Researcher: The target is an ester cyclase from Actinomycetes: MKQPNGVAQIGEFRRAVPDYDVVHEDFVVGEDRVAVRNTVSGTHQGAFLGFEPTGRRITMRTLDIHQVRDGRIVATWHLEDYGGLLAQLSAPAGAAVPGAWA

The starting binder is a nanobody, numbered sequentially rather than by an antibody scheme: QVQLVESGGGLVQAGGSLRLSCAASGSIFSNNLMGWYRQAPGKERELVAAIISGGRANYADSVKGRFTISRDNAKNTVYLQMNSLKPEDTAVYYCNFLRLSTFVPPDERDGYWGKGTPVTVSS

Backbone model:
């Protein structure tokens, strides 16, 4: 399974936020796929998307659609709310920033 | 590696109940999907119920209102309470473990299966 456009960025994220955690908020099961709504959290400890490490706690909303065959993921389409993350990193520390699920 | 051991199957009369258990061991990660599939002779394996680590569950239409999936994260165990059993529920029931996050390295995205526990519902 390959996701060429996202692979380097996922690796960069893991290095920048090595304590990351993923909470599955919800999921929907279709015929051969699972859609998952997630909150990713961690501490911004490395350079990412043009920001030097800020040391701040961050959250990021993500959506995944996984194609599942015989109990295995054979394809994934994913979307990360990097815009919400950039808004968090650009705002003053402690400021309320929209990024929570509705 | 994740190992899954199912138990609790058996022979039961129509209208009866059974409770299946699936104990998971090995490299267990908190952000996972566990579920029950079943396979009747000559048919494809089908999803019965699934539950994410936070407790939210999903059910096949054929079992809604009759089956309840739950999990005990401290014991890494998932349960399937099967009530109002019908002959159509006769199958081998399999436990499945699957990580769902794209932030998991590719070599950690494998699904895992138990060996199955047979359930026979007599009319």
């Amino acid at each position: 399974m390959k996701q060429p456009n996202g692979v380097a960025q996922i690796g960069e994220f893991r290095r920048a936020v090595p304590d990351y955690d993923v909470v599955h908020e919800d999921f929907v099961v279709g015929e051969d796929r699972v859609a998952v709504r997630n909150t990713v959290s961690g501490t911004h400890q490395g350079a990412f998307l043009g920001f030097e490490p800020t040391g701040r706690r961050i959250t990021m909303r993500t959506l995944d659609i996984h194609q599942v065959r015989d109990g295995r993921i054979v394809a994934t389409w994913h979307l990360e709310d990097y815009g919400g993350l950039l808004a968090q990193l650009s705002a003053p520390a402690g400021a309320a920033v929209p990024g929570a699920w509705a | 590696q994740v190992q899954l051991v199912e138990s609790g199957g058996g022979l039961v009369q129509a209208g009866g109940s059974l409770r299946l258990s699936c104990a998971a061991s090995g490299s267990i990660f908190s952000n996972n999907l566990m579920g029950w599939y079943r396979q009747a002779p000559g048919k494809e394996r089908e999803l019965v119920a699934a539950i994410i680590s936070g407790g939210r569950a999903n059910y096949a239409d054929s079992v809604k209102g009759r089956f309840t999936i739950s999990r005990d994260n401290a014991k890494n165990t998932v349960y399937l309470q099967m009530n109002s059993l019908k002959p159509e529920d006769t199958a081998v029931y399999y436990c499945n473990f699957l990580r769902l996050s794209t932030f998991v390295p590719p070599d950690e995205r494998d699904g895992y299966w138990g060996k199955g526990t047979p359930v026979t519902v007599s009319s």

Where does it sit?

Modeller: Mostly on the target's strands. CDR1 and CDR2 cover target His24, Asp26 and Phe27, while CDR3 reaches helical Ile10 and Phe13, and the framework touches the loop at Asp70 and Gly71. All structures and outcomes here are computed, not measured. Each trial is compared with the parent sequence, the best design so far.

Researcher: Binder Leu33 in CDR1 rests on target Phe27, and Arg56 in CDR2 forms a salt bridge with target Asp26. Do L33M and R56S together disrupt association?

Modeller: No, predicted association is strongly promoted, and both enter the parent sequence. Met33 stays on Phe27, while Ser56 hydrogen-bonds to Asp26 and also touches Phe27. The salt bridge appears dispensable, but neither replacement can be credited alone.

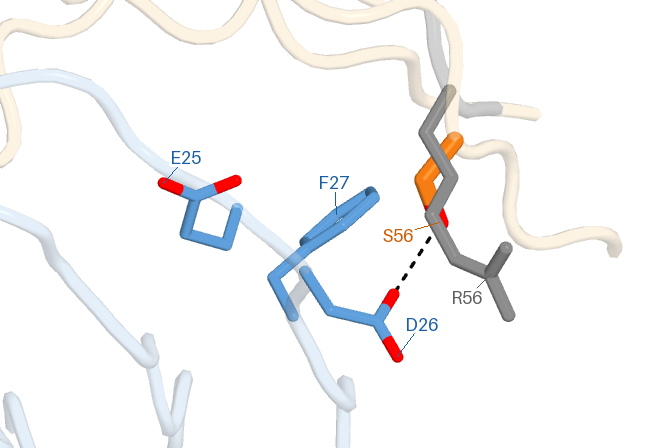
R56S beside target Glu25, Asp26 and Phe27, with the old side chain gray, the new one orange and target residues blue. Dashes in these pictures mark polar contacts in a single prediction; only those that persist from model to model count as bonds in the text.

Researcher: Binder Met33 touches target Phe27, and Phe103 in CDR3 nestles among target Ile10, Phe13, Tyr20, Val40 and Met60. Your verdict on M33W with F103W?

Modeller: Looser, by prediction. Trp103 keeps those neighbours and hydrogen-bonds to target Glu80, but Trp33 moves to target Val68 and the binder shifts. Either larger ring could be responsible.

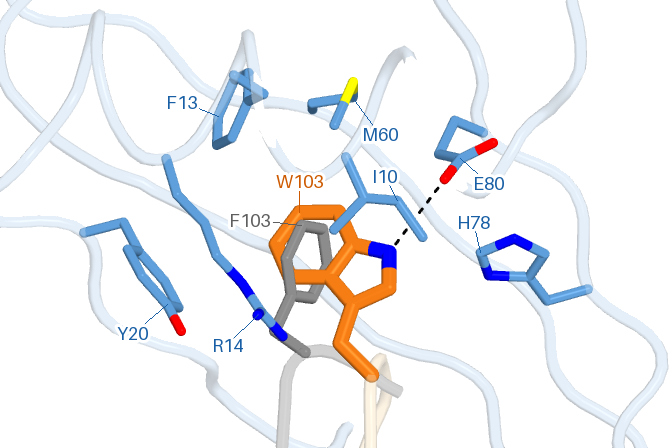
F103W among target Ile10, Phe13, Tyr20, Met60 and Glu80.

Researcher: Binder Gly111 in CDR3 grazes target Gly71 and Arg72. How does G111S change affinity?

Modeller: Predicted affinity falls. Ser111 bonds to the Gly71 backbone and leans on Arg72, but binder Met33 and Ala50 lose target Phe27. The local gain may cost a better fit elsewhere.

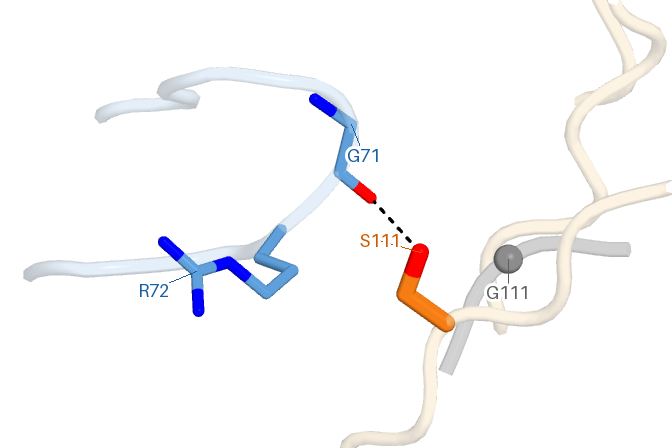
G111S beside target Gly71 and Arg72.

Researcher: Binder Ser101 in CDR3 brushes target Val22 and His24. Does S101T make a better or worse binder?

Modeller: Neither; it is predicted to stay comparable, and Ser101 remains. The Thr101 backbone bonds to target His66 while binder Leu100 loses its hold there, plausibly an even exchange.

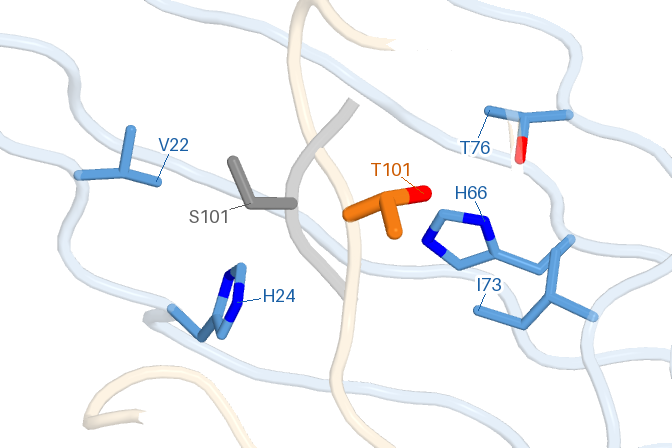
S101T near target Val22, His24 and His66.

Researcher: Binder Gly54 in CDR2 has no lasting target contact. Does G54N improve complementarity?

Modeller: Yes, predicted binding improves, and Asn54 joins the parent sequence. It hydrogen-bonds to the backbone of target His24 and Glu25. Its amide probably satisfies exposed backbone groups that glycine cannot reach.

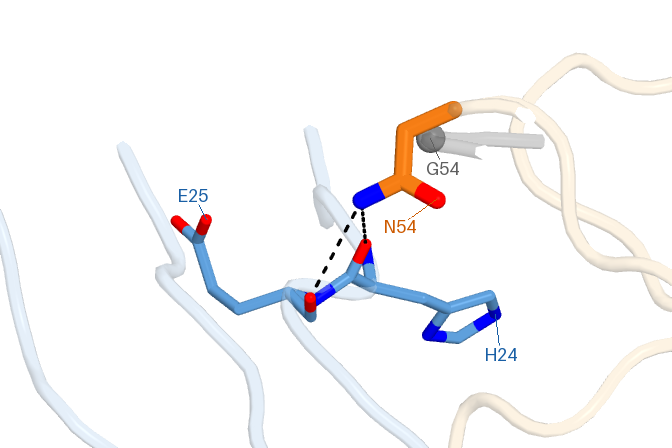
G54N beside target His24 and Glu25.

Researcher: Binder Ile52 in CDR2 lies against target His24, Asp26 and Phe27. Is I52F a downgrade?

Modeller: Yes, a predicted downgrade. Phe52 meets target Phe27, Val29 and Val34 in a shifted pose, and binder Met33 and Ala50 leave Phe27. The ring seems too bulky for isoleucine's place.

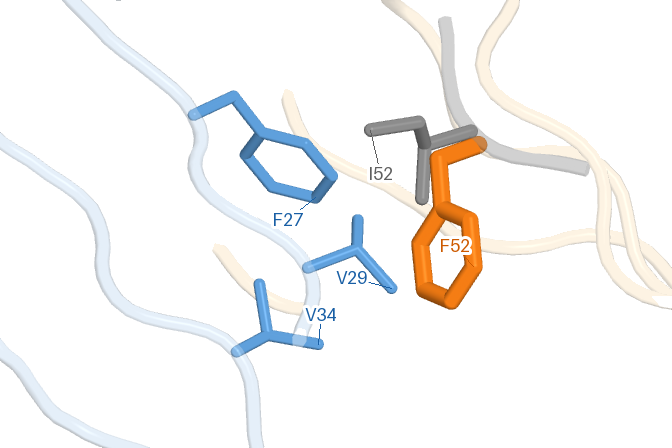
I52F with target Phe27, Val29 and Val34, the old binder superimposed on the new pose.

Researcher: Binder Ala50 in CDR2 also touches target Phe27. Does A50M disrupt association?

Modeller: Yes, severely in the model. Met50 reaches target Val29 instead, the binder moves, and its Asn54 loses the bond to target Glu25. There is probably room for only a small side chain against Phe27.

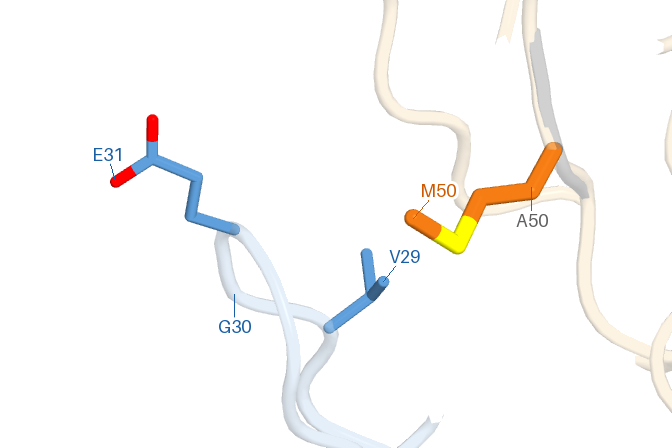
A50M near target Val29, Gly30 and Glu31, the old binder superimposed on the new pose.

Researcher: Binder Asn31 in CDR1 touches target Val22 and bonds to its backbone, while its own backbone bonds to target His24. Is N31A tighter, looser or the same?

Modeller: Tighter, as modelled, so Ala31 is carried forward. It still touches Val22 and bonds to His24, and the backbone of binder Leu100 gains bonds to target His24 and Asn38. A compact methyl group may let CDR3 settle more closely.

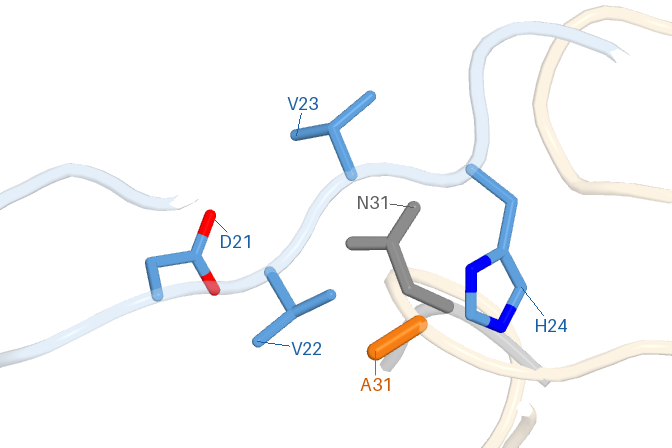
N31A beside target Asp21, Val22, Val23 and His24.

Researcher: Binder Ala31 sits on target Val22, and Ile51 in CDR2 hardly reaches target Phe27. What do A31S and I51L do to affinity?

Modeller: Predicted affinity falls. Ser31 loses the Val22 contact, Leu51 remains peripheral, and binder Leu100 gives up its newly gained bonds. A hydroxyl may suit valine less than a methyl does, though the two replacements cannot be separated.

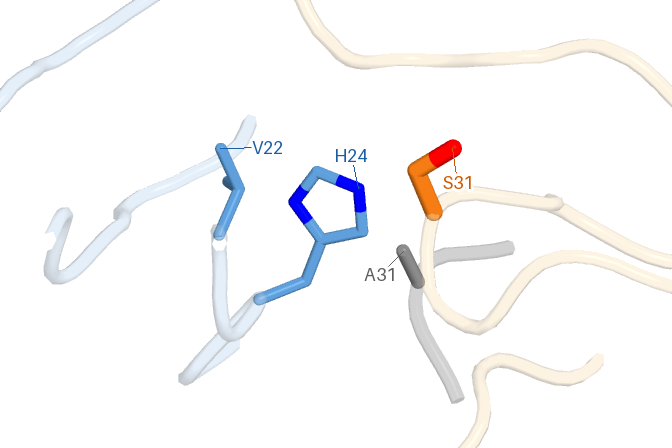
A31S beside target Val22 and His24.

Researcher: Binder Pro105 in CDR3 only skims target Arg14 and Tyr20. Better or worse with P105V?

Modeller: A much worse binder, by prediction. Val105 still skims Arg14, but binder Leu100 loses its bond to target Asn38, and binder Arg109 leaves target Ile73. Proline restricts the backbone, so it may hold the loop in shape.

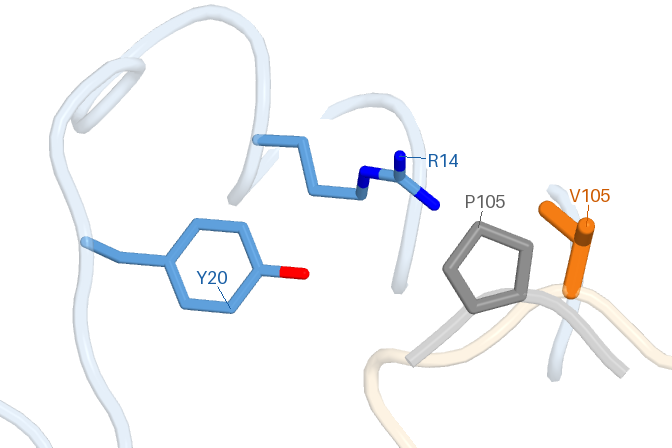
P105V near target Arg14 and Tyr20.

Researcher: Binder Arg99 in CDR3 makes glancing contact with target His24 and Ile73. Does R99K improve the fit?

Modeller: No, computed binding worsens. Lys99 keeps the charge and still brushes Ile73, yet binder Ala31 and Leu100 lose bonds to target His24 and Asn38, respectively. Its own contacts do not explain this.

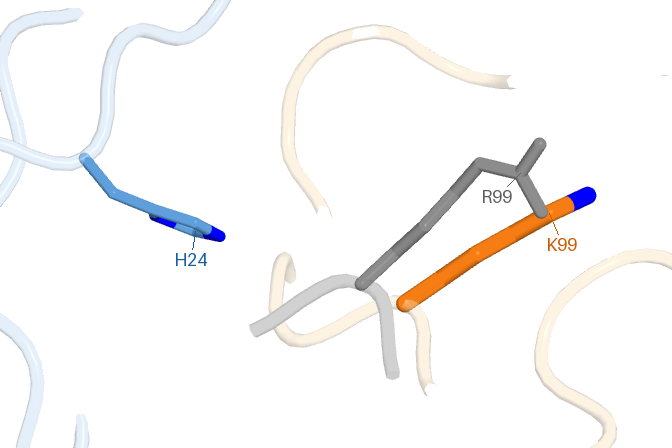
R99K near target His24.

Researcher: Binder Asn58 in CDR2 rests on target Phe27 and Val29 and bonds to the Phe27 backbone. Should N58M count as a downgrade?

Modeller: Yes, a large predicted downgrade. Met58 touches both residues but cannot make that hydrogen bond. With no other contact lost, the amide's bond is the likely difference.

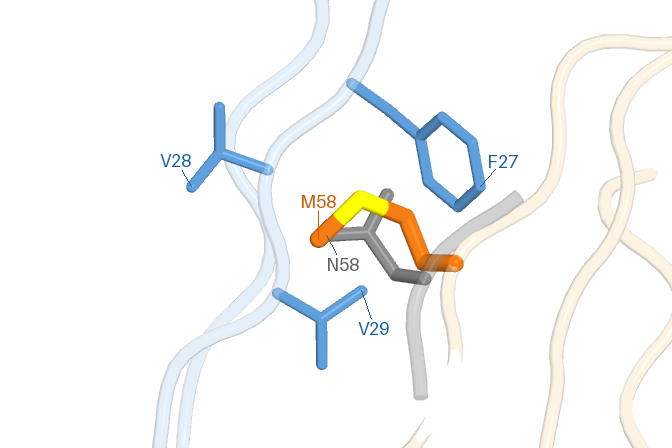
N58M along target Phe27, Val28 and Val29.

Researcher: Binder Leu98 in CDR3 contacts target Val68 and Ile73. Does L98F disrupt association?

Modeller: Yes, predicted association weakens. Phe98 trades Val68 for target Gly71, and binder Arg45 loses its salt bridge with target Asp70. Leucine's smaller, branched shape probably fits this aliphatic patch better.

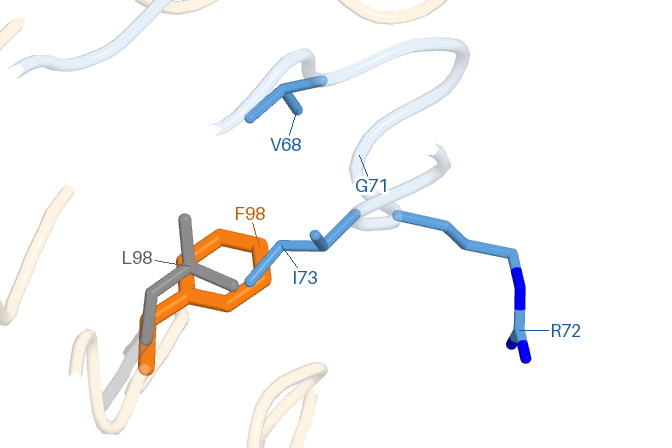
L98F among target Val68, Gly71, Arg72 and Ile73.

Researcher: Binder Leu100 in CDR3 fits against target His24, Val34, Val36 and His66, with its backbone bonding to target His24, Asn38 and His66. Your verdict on L100Y?

Modeller: Looser, in the prediction. Tyr100 extends to target Val68 and Ile73 but loses the His66 bond and the side-chain contact with His24. Binder Leu98 also leaves Val68, suggesting crowding.

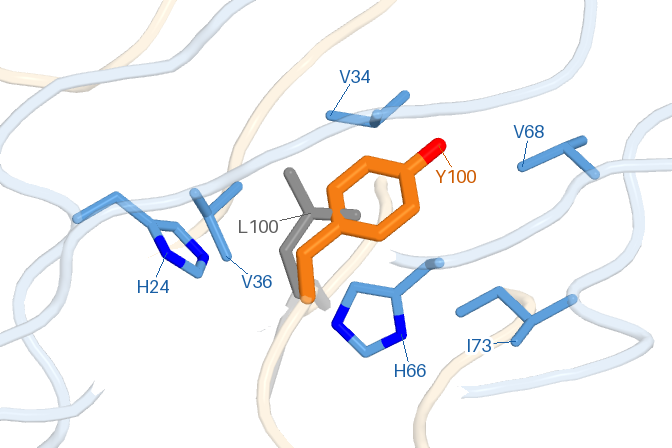
L100Y among target His24, Val34, Val36, His66, Val68 and Ile73.

Researcher: Binder Asn32 in CDR1 has only a faint contact with target His24. How does affinity respond to N32H?

Modeller: Predicted affinity rises, and His32 enters the parent sequence. It too scarcely touches His24, but binder Ser30 now bonds to the backbone of target Val22 and His24 and rests on Val23. Histidine may act indirectly, positioning CDR1 along the strand.

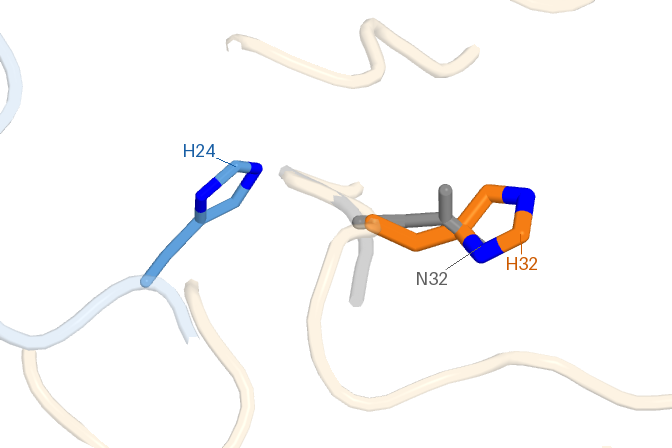
N32H near target His24.

Researcher: Binder Leu100 retains its contacts around target Val34 and Val36, while Arg109 in CDR3 touches target Ile73 and lies near the like-charged Arg14. Do L100G and R109E make a better or worse binder?

Modeller: A worse one, the model predicts. Gly100 keeps only the bond to target Asn38, Glu109 finds no stable partner, and binder Ser30 disengages. Lost packing may outweigh any relief of repulsion, but the individual effects are unresolved.

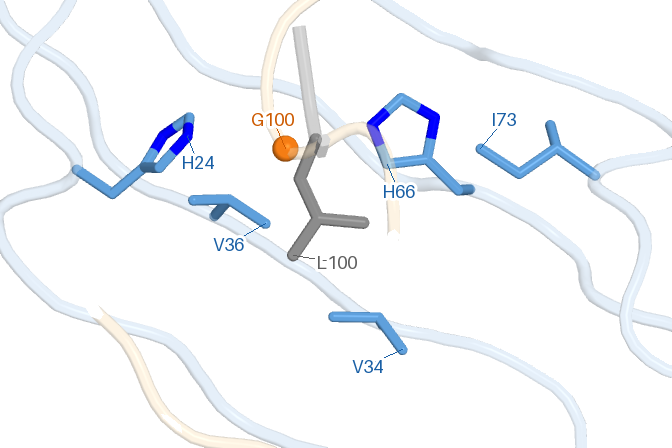
L100G among target His24, Val34, Val36 and His66.

Researcher: With binder His32 present and Leu100 still against target His24, Val34, Val36 and His66, does L100Y improve complementarity?

Modeller: No, predicted binding worsens sharply. Tyr100 again reaches target Val68 and Ile73 and loses the His66 bond. Binder Ser30 also lets go of the strand, which may explain the larger penalty on this parent sequence.

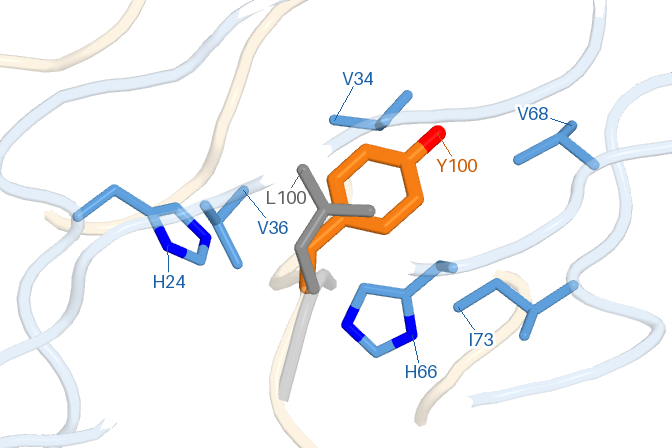
L100Y in the His32 binder, among target His24, Val34, Val36, His66, Val68 and Ile73.

Researcher: Is L100S, replacing that same binder leucine against target Val34 and Val36, a downgrade?

Modeller: Yes, a steep predicted downgrade. Ser100 hydrogen-bonds to target His24 and, through its backbone, His66, but leaves the valines uncovered, and binder Ser30 disengages. Taken with tyrosine and glycine, this suggests a preference for a medium-sized hydrophobic side chain.

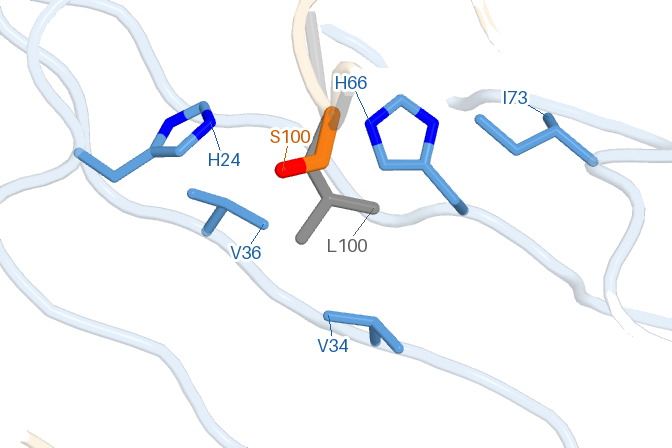
L100S among target His24, Val34, Val36 and His66.

Researcher: Binder Ala31 rests on target Val22, pairs with its backbone and bonds to target His24. Does A31L disrupt association?

Modeller: Yes, in the prediction. Leu31 keeps the Val22 packing and His24 bond, but the backbone pairing disappears, as do binder Ser30's contacts. Alongside asparagine and serine, it suggests this spot suits something both small and nonpolar.

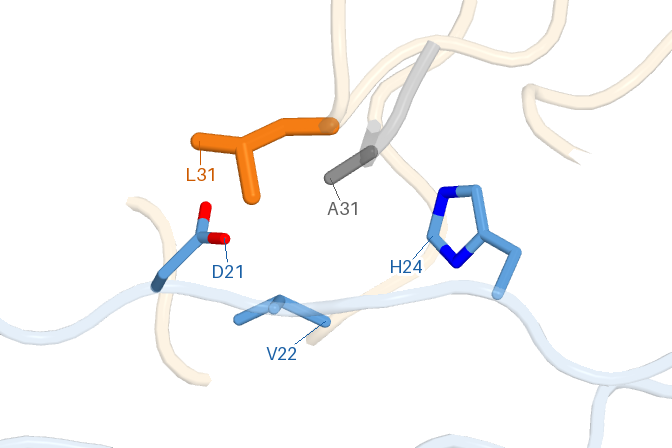
A31L beside target Asp21, Val22 and His24.

Researcher: Which design is best overall?

Modeller: The one carrying N31A, N32H, L33M, G54N and R56S: QVQLVESGGGLVQAGGSLRLSCAASGSIFSAHMMGWYRQAPGKERELVAAIISNGSANYADSVKGRFTISRDNAKNTVYLQMNSLKPEDTAVYYCNFLRLSTFVPPDERDGYWGKGTPVTVSS

It is predicted to bind far better than the starting design, with a confidently modelled interface.

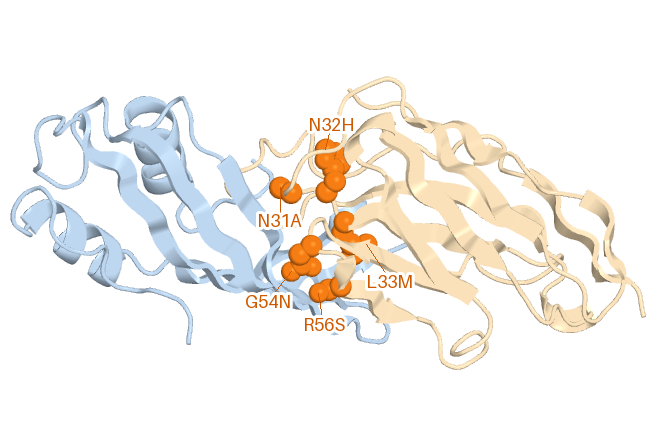
The final complex, with the target pale blue, the binder pale orange and side chains that differ from the start as orange spheres.

Researcher: What does this target want from a binder?

Modeller: The predictions favor hydrogen bonds to the target's backbone from Val22 to Phe27, supplied by binder Ser30, Ala31, Asn54 and Asn58. They also favor closely sized hydrophobic side chains: binder Ala31 on target Val22, Ala50 and Ile52 on Phe27, Leu98 on Val68 and Ile73, and Leu100 on Val34 and Val36.

Binder Phe103 occupies the pocket by target Ile10 and Phe13, though it is never varied alone, and Met33 and Ser56 are supported only as a pair. Binder Arg45 and Asp110 form modelled salt bridges with target Asp70 and Arg72. Binder His32, Arg99, Pro105 and Gly111 appear worth keeping despite little direct contact, perhaps because they shape the loops.

The predictions disfavor extra bulk at binder positions 31, 50, 52, 98 and 100, shrinking Leu100, and exchanging the Asn58 amide for a nonpolar side chain. A new contact often fails to help when established ones are lost with it.